Side-chain swaps in a minibinder against dUTP diphosphatase

The target is dUTP diphosphatase from Acutalibacter muris.

Target sequence: MKIKLIGHGCPENKLPTRAHANDVGADVYALRNTIIEIGCSQEIPLGFGLDLPAGFGAFIFPRSSQSKRGVDCKLAPLDPGYTGEMHALIHNSGHEAYHIYEGDRIGQLVVLPVALPDFVSDLGEARGAGAFGSTGK

Starting binder sequence: GLERWRARIDIKGSTPEEKREAIRAMRRLVRLFQALLADDGEPGESVTIKHDDDYIYIYMRAYLPHIEAMILLISVQAAYLGVSMTVSQ

Predicted complex (target, then binder):
Amino acid sequence: MKIKLIGHGCPENKLPTRAHANDVGADVYALRNTIIEIGCSQEIPLGFGLDLPAGFGAFIFPRSSQSKRGVDCKLAPLDPGYTGEMHALIHNSGHEAYHIYEGDRIGQLVVLPVALPDFVSDLGEARGAGAFGSTGK
Amino acid sequence: GLERWRARIDIKGSTPEEKREAIRAMRRLVRLFQALLADDGEPGESVTIKHDDDYIYIYMRAYLPHIEAMILLISVQAAYLGVSMTVSQ
């Protein structure tokens, strides 16, 4: 499967790259220096977006060095169909400030198929607004 | 520190073909985790998988942010396959 990257200012050498044929993760890089203080979170812009096929979700798997320090890294929530700039959400639950330097690997991008349920209510079957059930729209 | 967690995926209600699909999918996911954990070179983290006719078991030894990430992705895969899961320490 191929997933199209959409540029949002990321230098070409900092775009996520496909790993070898047996890997599905792609490294994600910091574009500038920043510091995440103890107990704080930041959204870190990644400089790219994804054109995900319907039925797929994107995730970030944290690095071991982050995890050992009590730092988590996940993909910030996206609206359906969003092709704008993606962000990593990084939270420091550790015991020291977490320093990020330009070019650091801050996680690995993973794409998986996801369930796309229709959410229904017990009340949704009774009627829409009219005597003839839902009008649709 | 390193924590030990287990995910258990319930396949009792699955057809034989669905069980094979679930086992293959979860094995692929575990291989992904093993590759991701190995990439950073930190010792001590591991993930393994076993199954029987009723359940798939994924055993995780990792730092908590990794445990949370793996549990999330296992849950996404279980939902895609239409099977339920539980997690425990």

All structures here are computed, and each change in binding reflects how a predictive model rates the mutant's interface, with nothing measured.

What do the binder swaps p.Tyr63Trp and p.His66Leu do? The mutant scores below the starting design, our first reference. In a loop, Trp63 keeps the tyrosine's contacts with target Ser67 and Lys68. In helix 2, Leu66 still meets target Phe61 but gives up the histidine's side-chain hydrogen bonds to target Ser67 and the Pro62 backbone, which may contribute.

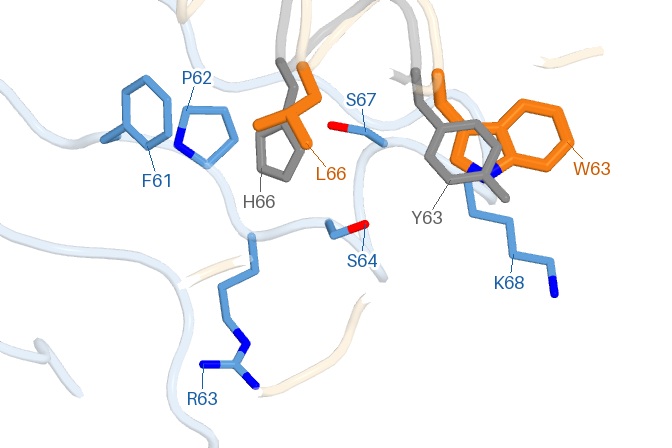
The p.His66Leu and p.Tyr63Trp swaps near target Phe61, Pro62, Ser67 and Lys68, with old side chains gray, new ones orange and target residues blue. Only one of the repeated predictions is pictured each time, with dashes for its possible hydrogen bonds; the description keeps to bonds found in a majority of the models.

How does the binder fare with p.Gln34Arg and p.Leu72Glu? The pair is expected to enhance affinity, and this mutant becomes the reference. Position 34 in helix 1 has no lasting target contact before or after, and position 72 in helix 2 only grazes target Phe59 either way. The contacts do not explain the gain.

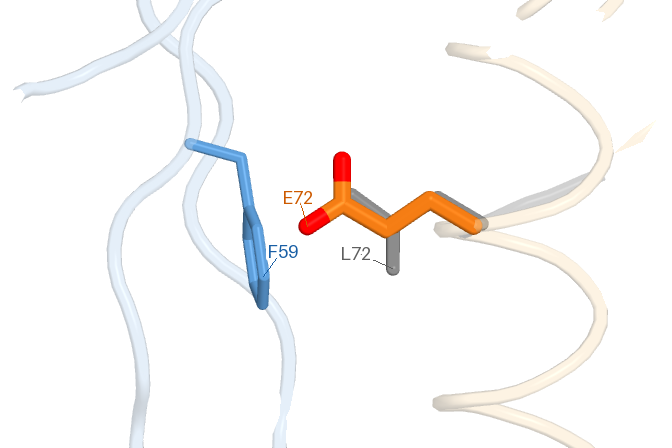
The p.Leu72Glu swap beside target Phe59.

What follows from p.Ala69Pro and p.Gln77Leu, both in helix 2? They are computed to be strongly unfavorable. Pro69 still touches target Phe61 and Pro62, but proline lacks the amide hydrogen a helix needs and may distort it. Leu77 loses a faint contact with target Pro113, and binder Phe33 leaves target Phe61.

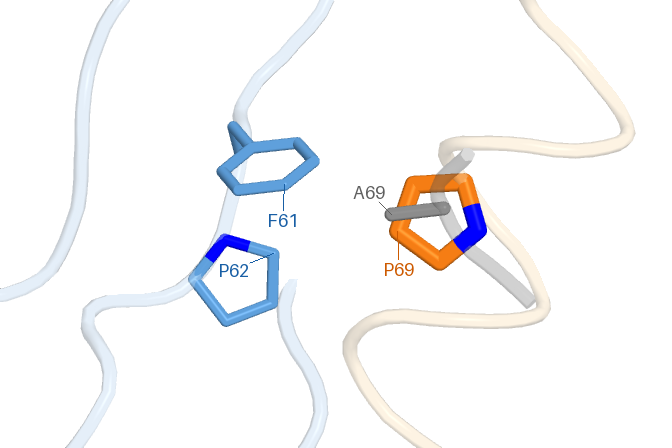
The p.Ala69Pro swap beside target Phe61 and Pro62.

Now what about p.Leu32Phe with p.Glu42Leu? This mutant scores far below the reference. In helix 1, Phe32 reaches beyond target Val24 to Gly25 and Val110, but loop residue Leu42 cannot keep the glutamate's salt bridge to target Lys68. Binder Leu36 also loses its backbone hydrogen bond to target Gln108. The lost polar pairings may outweigh the added surface.

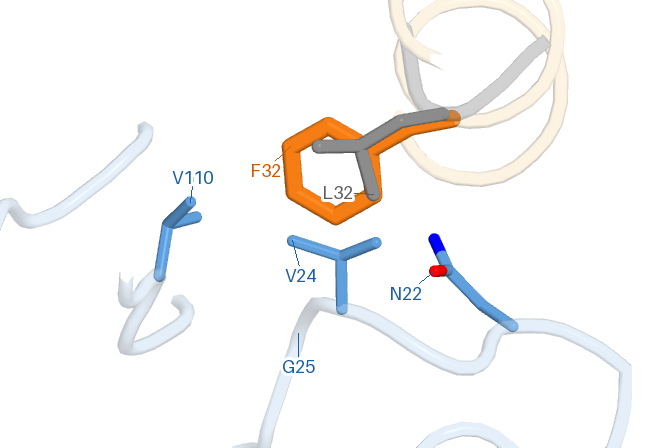
The p.Leu32Phe swap near target Val24, Gly25 and Val110.

What if helix 1 takes p.Leu32Val and p.Phe33Ala? Affinity is expected to fall. Val32 still rests against target Val24, whereas Ala33 no longer reaches target Phe61. Losing that aromatic contact is a plausible cause, though the swaps are not tested separately.

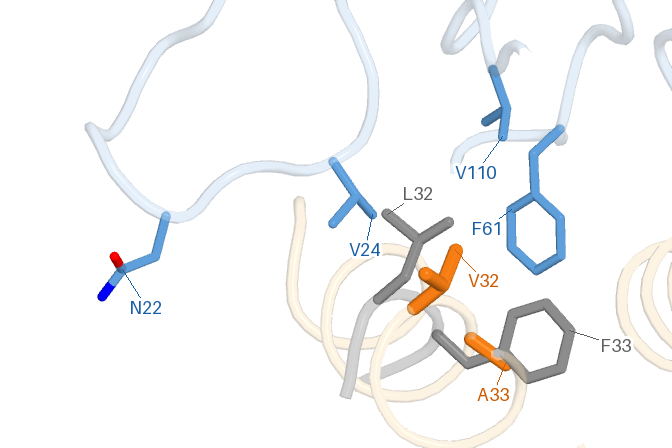
The p.Leu32Val and p.Phe33Ala swaps near target Val24 and Phe61.

How do p.Leu32Glu and p.Pro65Asn compare? They score below the reference. Glu32 adds a hydrogen bond to the backbone of target Val24. In helix 2, Asn65 bonds to the backbone of target Val71 but loses the proline's close fit against Gly70 and Val71. New hydrogen bonds may not repay the cost of taking polar groups out of water.

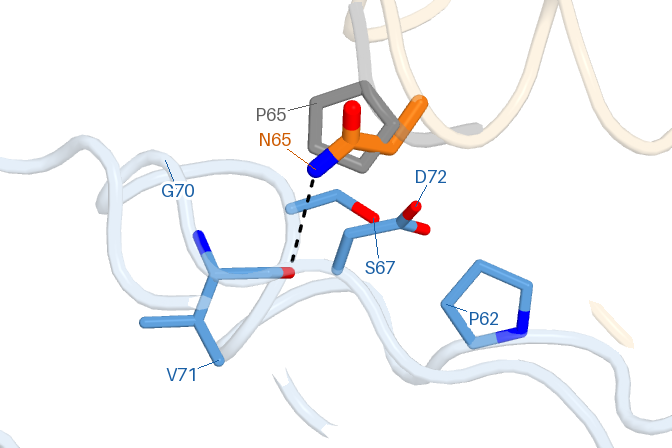
The p.Pro65Asn swap near target Ser67, Gly70, Val71 and Asp72.

What comes of p.Leu36Trp and p.Tyr63Gln? The mutant is computed to be much less favorable, and the model cannot place it reliably. In the reference, helix 1 residue Leu36 nestles among target Phe61, Gln108 and Val110, while binder Tyr63 lies against target Ser67 and Lys68. Either tryptophan's bulk or the missing tyrosine ring could be responsible.

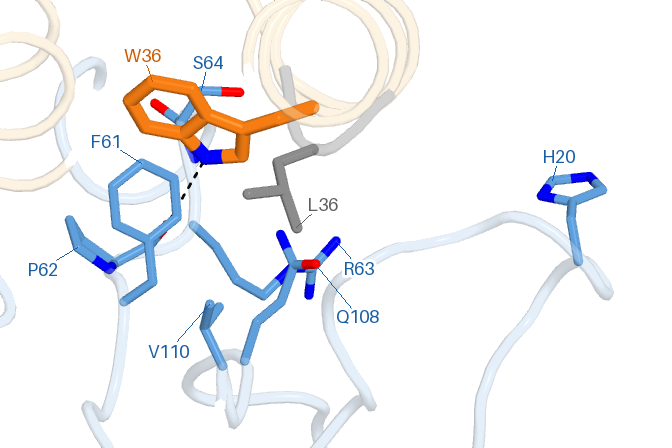
The p.Leu36Trp swap near target Phe61, Gln108 and Val110.

And p.Tyr63Val together with p.Leu73Val? These are expected to reduce affinity sharply, again with no dependable binding position. The original Leu73 in helix 2 meets target Phe59 and Leu112. Valine is shorter than both residues it replaces and may leave gaps at each site.

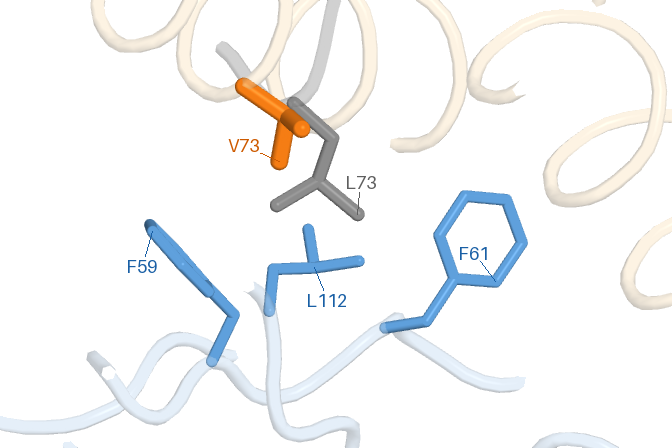
The p.Leu73Val swap near target Phe59, Phe61 and Leu112.

What happens with p.Leu32Lys and p.Leu36Gln? The mutant falls far below the reference in score. Lys32 gains a hydrogen bond to the backbone of target Asp23, but Gln36 only brushes the target, giving up the leucine's contacts with Phe61 and Val110. Binder Leu37 also leaves target Phe61, suggesting that this nonpolar cluster has loosened.

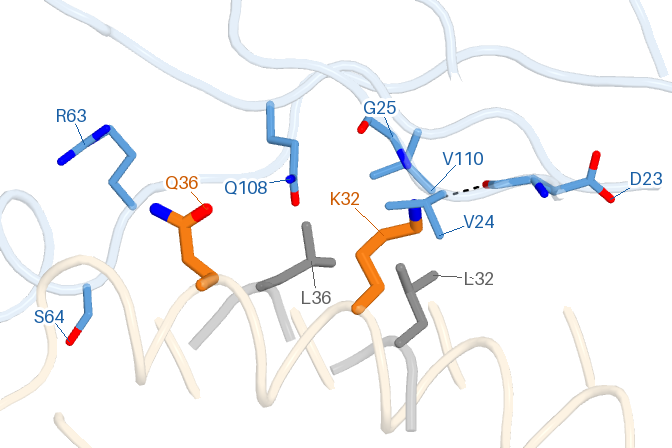
The p.Leu36Gln and p.Leu32Lys swaps near target Asp23, Val24, Gln108 and Val110.

Where do p.Leu36Tyr and p.His66Ile leave the binder? Predicted affinity is essentially unchanged, and the reference stays. Tyr36 keeps target Phe61, Gln108 and Val110 and adds Gly25. Ile66 touches the same residues as the histidine, without its hydrogen bonds. So a ring can fit at 36 and those bonds are not indispensable, although one swap may offset the other.

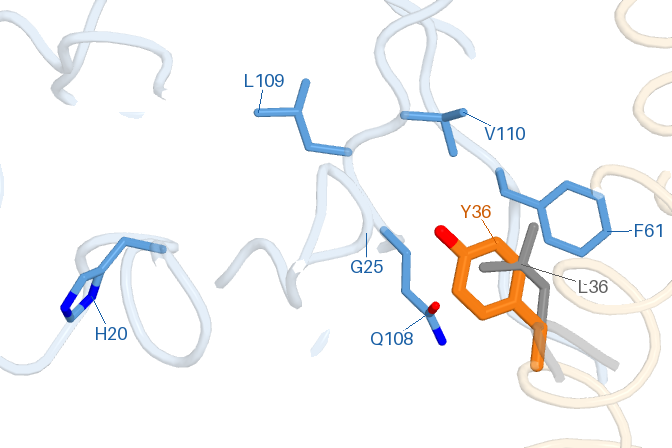
The p.Leu36Tyr swap among target Gly25, Phe61, Gln108 and Val110.

What is the effect of p.Ala35Asn with p.Leu73Ser? It is computed to be very unfavorable, and the binder's placement becomes uncertain. Ala35 in helix 1 has no regular target partner, so suspicion falls on putting a small polar serine where leucine meets target Phe59 and Leu112. Asparagine could also weaken the helix.

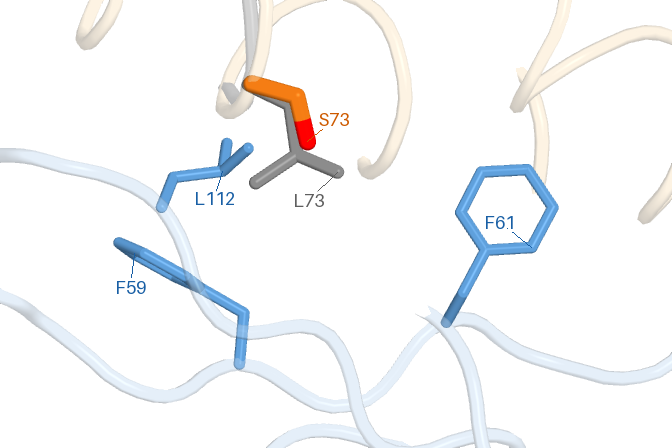
The p.Leu73Ser swap near target Phe59, Phe61 and Leu112, with the mutant overlaid on the reference's pose.

How does helix 2 respond to p.Pro65Gln and p.His66Leu? A large reduction in affinity is expected. Gln65 loses target Val71, and Leu66 again loses target Pro62. Further off, binder Leu36 parts from target Val110 and binder Leu37 from target Phe61, so the disturbance seems to spread to helix 1.

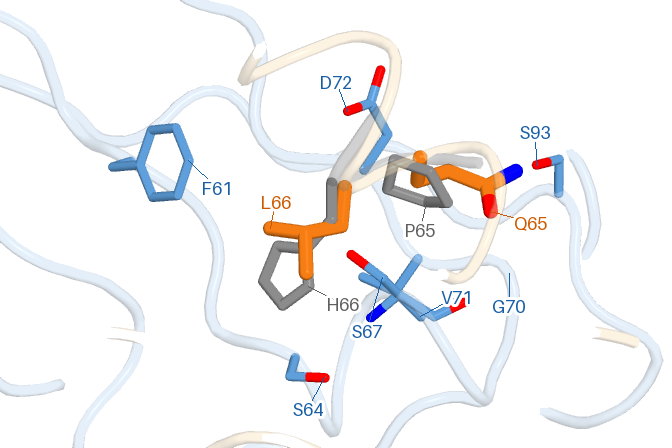
The p.His66Leu and p.Pro65Gln swaps near target Phe61, Ser64, Ser67 and Val71.

What do p.Glu45Asn and p.His66Asp bring? The mutant scores above the reference and replaces it. Loop residue Asn45 loses the glutamate's hydrogen bond to target Ser64, while Asp66 bonds to both Ser64 and Ser67, giving up the histidine's packing. Binder Asp40 gains a salt bridge to target Arg105. A carboxylate plausibly suits these serine hydroxyls, but neither swap is isolated.

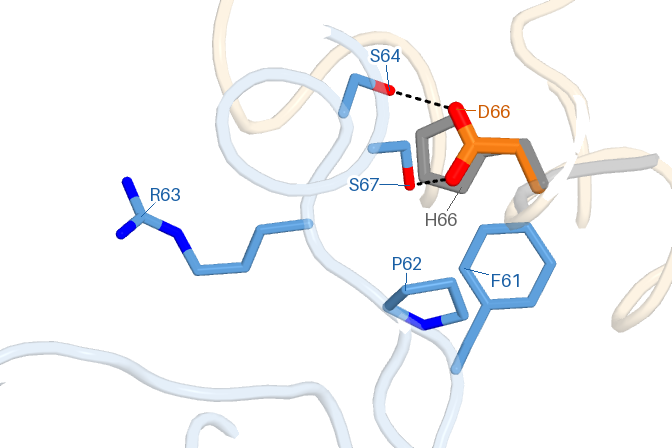
The p.His66Asp swap near target Phe61, Ser64 and Ser67.

What about p.Leu29Tyr and p.Leu36Ala in helix 1? They are computed to be highly unfavorable. Tyr29 turns a glancing contact with target Leu112 into a firm one, but Ala36 keeps only target Phe61, losing Gln108 and Val110. Alanine probably leaves that space underfilled.

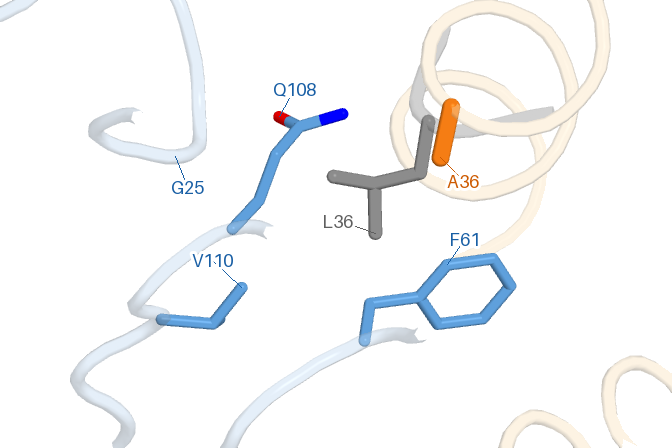
The p.Leu36Ala swap near target Phe61, Gln108 and Val110.

How do p.Lys50Arg and p.Glu68Arg fare? They score level with the reference, which is kept. Position 50, on a strand, stays clear of the target. In helix 2, Arg68 replaces a like-charge encounter with target Asp72 by a salt bridge. That attractive change brings no evident gain, perhaps because water screens the charges.

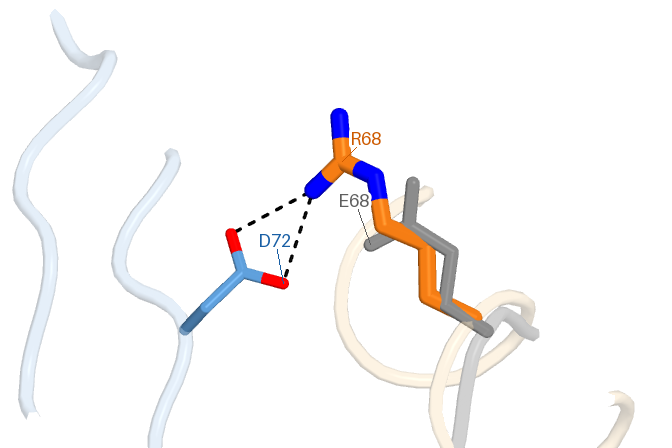
The p.Glu68Arg swap beside target Asp72.

What if p.Leu36Tyr comes with p.Ala69Leu? Affinity is expected to drop steeply. The binder shifts, and Tyr36 moves from target Gln108 and Val110 toward Ser64 and Ser65. Leu69 adds target Leu75, but binder Asp39 loses its salt bridge to target Arg105. Since Tyr36 is tolerated in an earlier mutant, crowding at 69 is a reasonable suspect, though the background also differs.

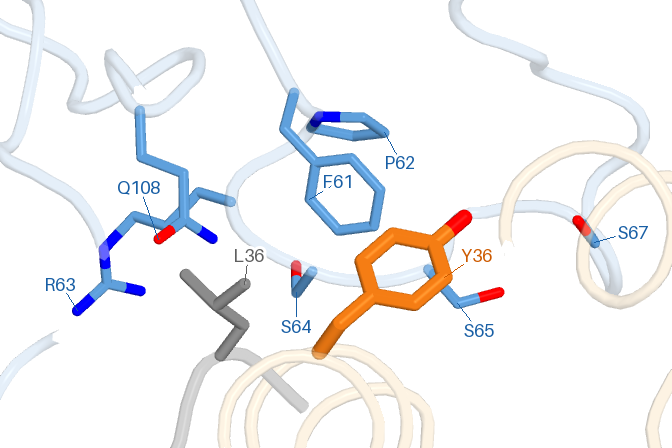
The p.Leu36Tyr swap near target Phe61, Pro62, Ser64 and Ser65.

What results from p.Leu36Phe and p.Pro65Tyr? This mutant scores far lower than the reference. The binder again changes position, with Phe36 leaving target Gln108 and Val110 for Pro62, Arg63 and Ser64. Tyr65 bonds to target Ser93 but loses Ser67. Together, the rings may be too bulky for the original fit.

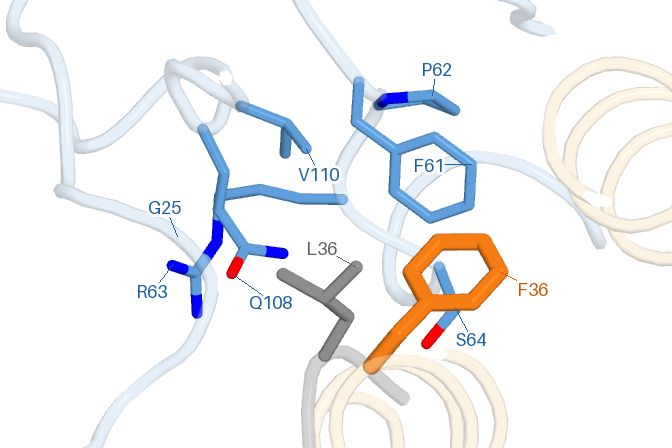
The p.Leu36Phe swap near target Phe61, Pro62, Arg63 and Ser64.

How does helix 1 take p.Leu36Asp and p.Asp39Lys? The combination is computed to be markedly unfavorable. Asp36 bonds to target Ser64 and Gln108 but loses Val110 and puts a charge beside Phe61, which is probably costly. Lys39 pairs with target Asp27 yet faces the like charge of Arg105, exchanging one repulsion for another.

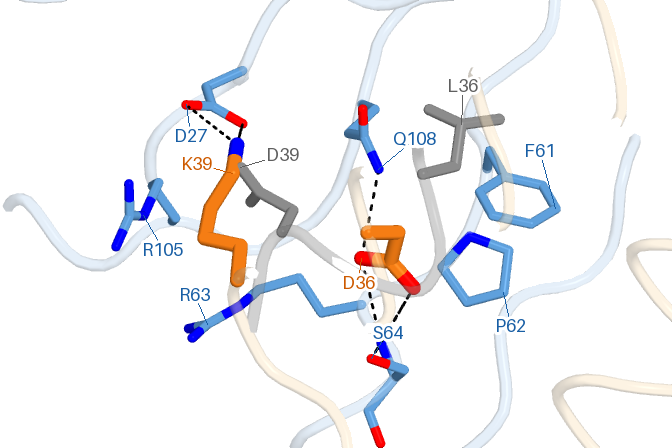
The p.Leu36Asp and p.Asp39Lys swaps near target Asp27, Phe61, Ser64, Arg105 and Gln108.

What do p.Ala35Asn and p.Asp39Glu do? They are expected to reduce affinity greatly. Asn35 only skims target Asp23. Glu39 keeps the salt bridge to target Arg105 and adds one to Arg63, but it leaves Gln108, and binder Asp40 loses Arg105. The longer acid may upset this network, or asparagine may destabilize helix 1.

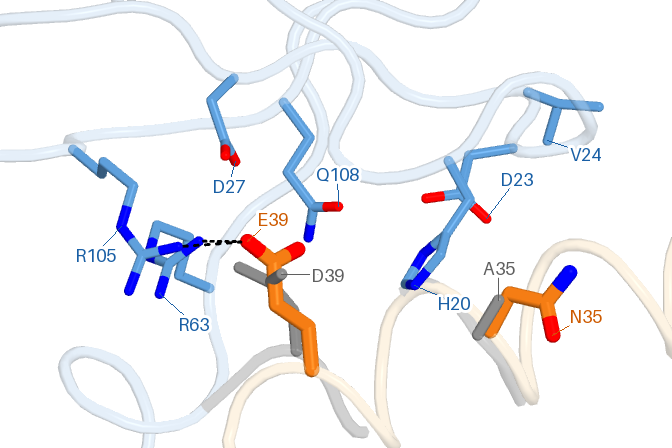
The p.Asp39Glu and p.Ala35Asn swaps near target Asp23, Arg63, Arg105 and Gln108.

The best design overall carries p.Gln34Arg, p.Glu45Asn, p.His66Asp and p.Leu72Glu. It scores above the start, and its interface is predicted with confidence.

Final binder sequence: GLERWRARIDIKGSTPEEKREAIRAMRRLVRLFRALLADDGEPGNSVTIKHDDDYIYIYMRAYLPDIEAMIELISVQAAYLGVSMTVSQ

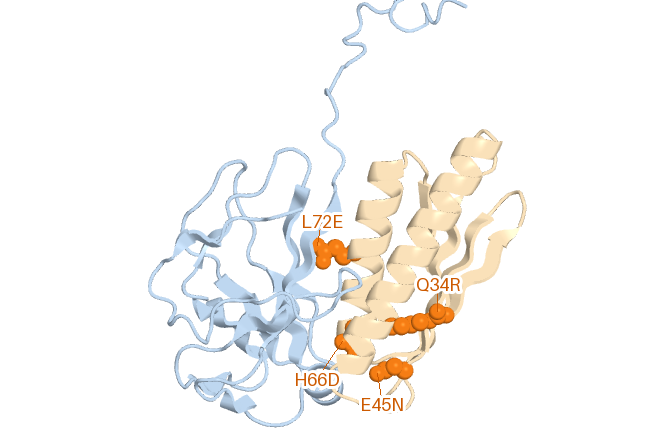
The final complex, with the target pale blue, the binder pale orange and side chains that differ from the start as orange spheres.

Because the swaps come in pairs, preferences at single positions remain inferences. The predictions favor a nonpolar core, with binder Phe33, Leu36, Leu37, Ala69 and Met70 around target Phe61, binder Leu32 against target Val24, and binder Leu73 against target Phe59 and Leu112. Position 36 appears to need a substantial side chain that also reaches target Gln108 and Val110: leucine serves, and tyrosine is tolerated in one setting.

Beside that core, the predictions favor acids: binder Asp39 and Asp40 at target Arg105, with Asp40 also at Arg63, binder Glu42 at target Lys68, and binder Asp66 at target Ser64 and Ser67. They also favor keeping the binder's Tyr63 ring and compact Pro65 near target Ser67. They argue against shrinking binder positions 33, 36 or 73, putting glutamine or aspartate at 36, placing proline or extra bulk at 69, and giving up nonpolar fit for an added hydrogen bond.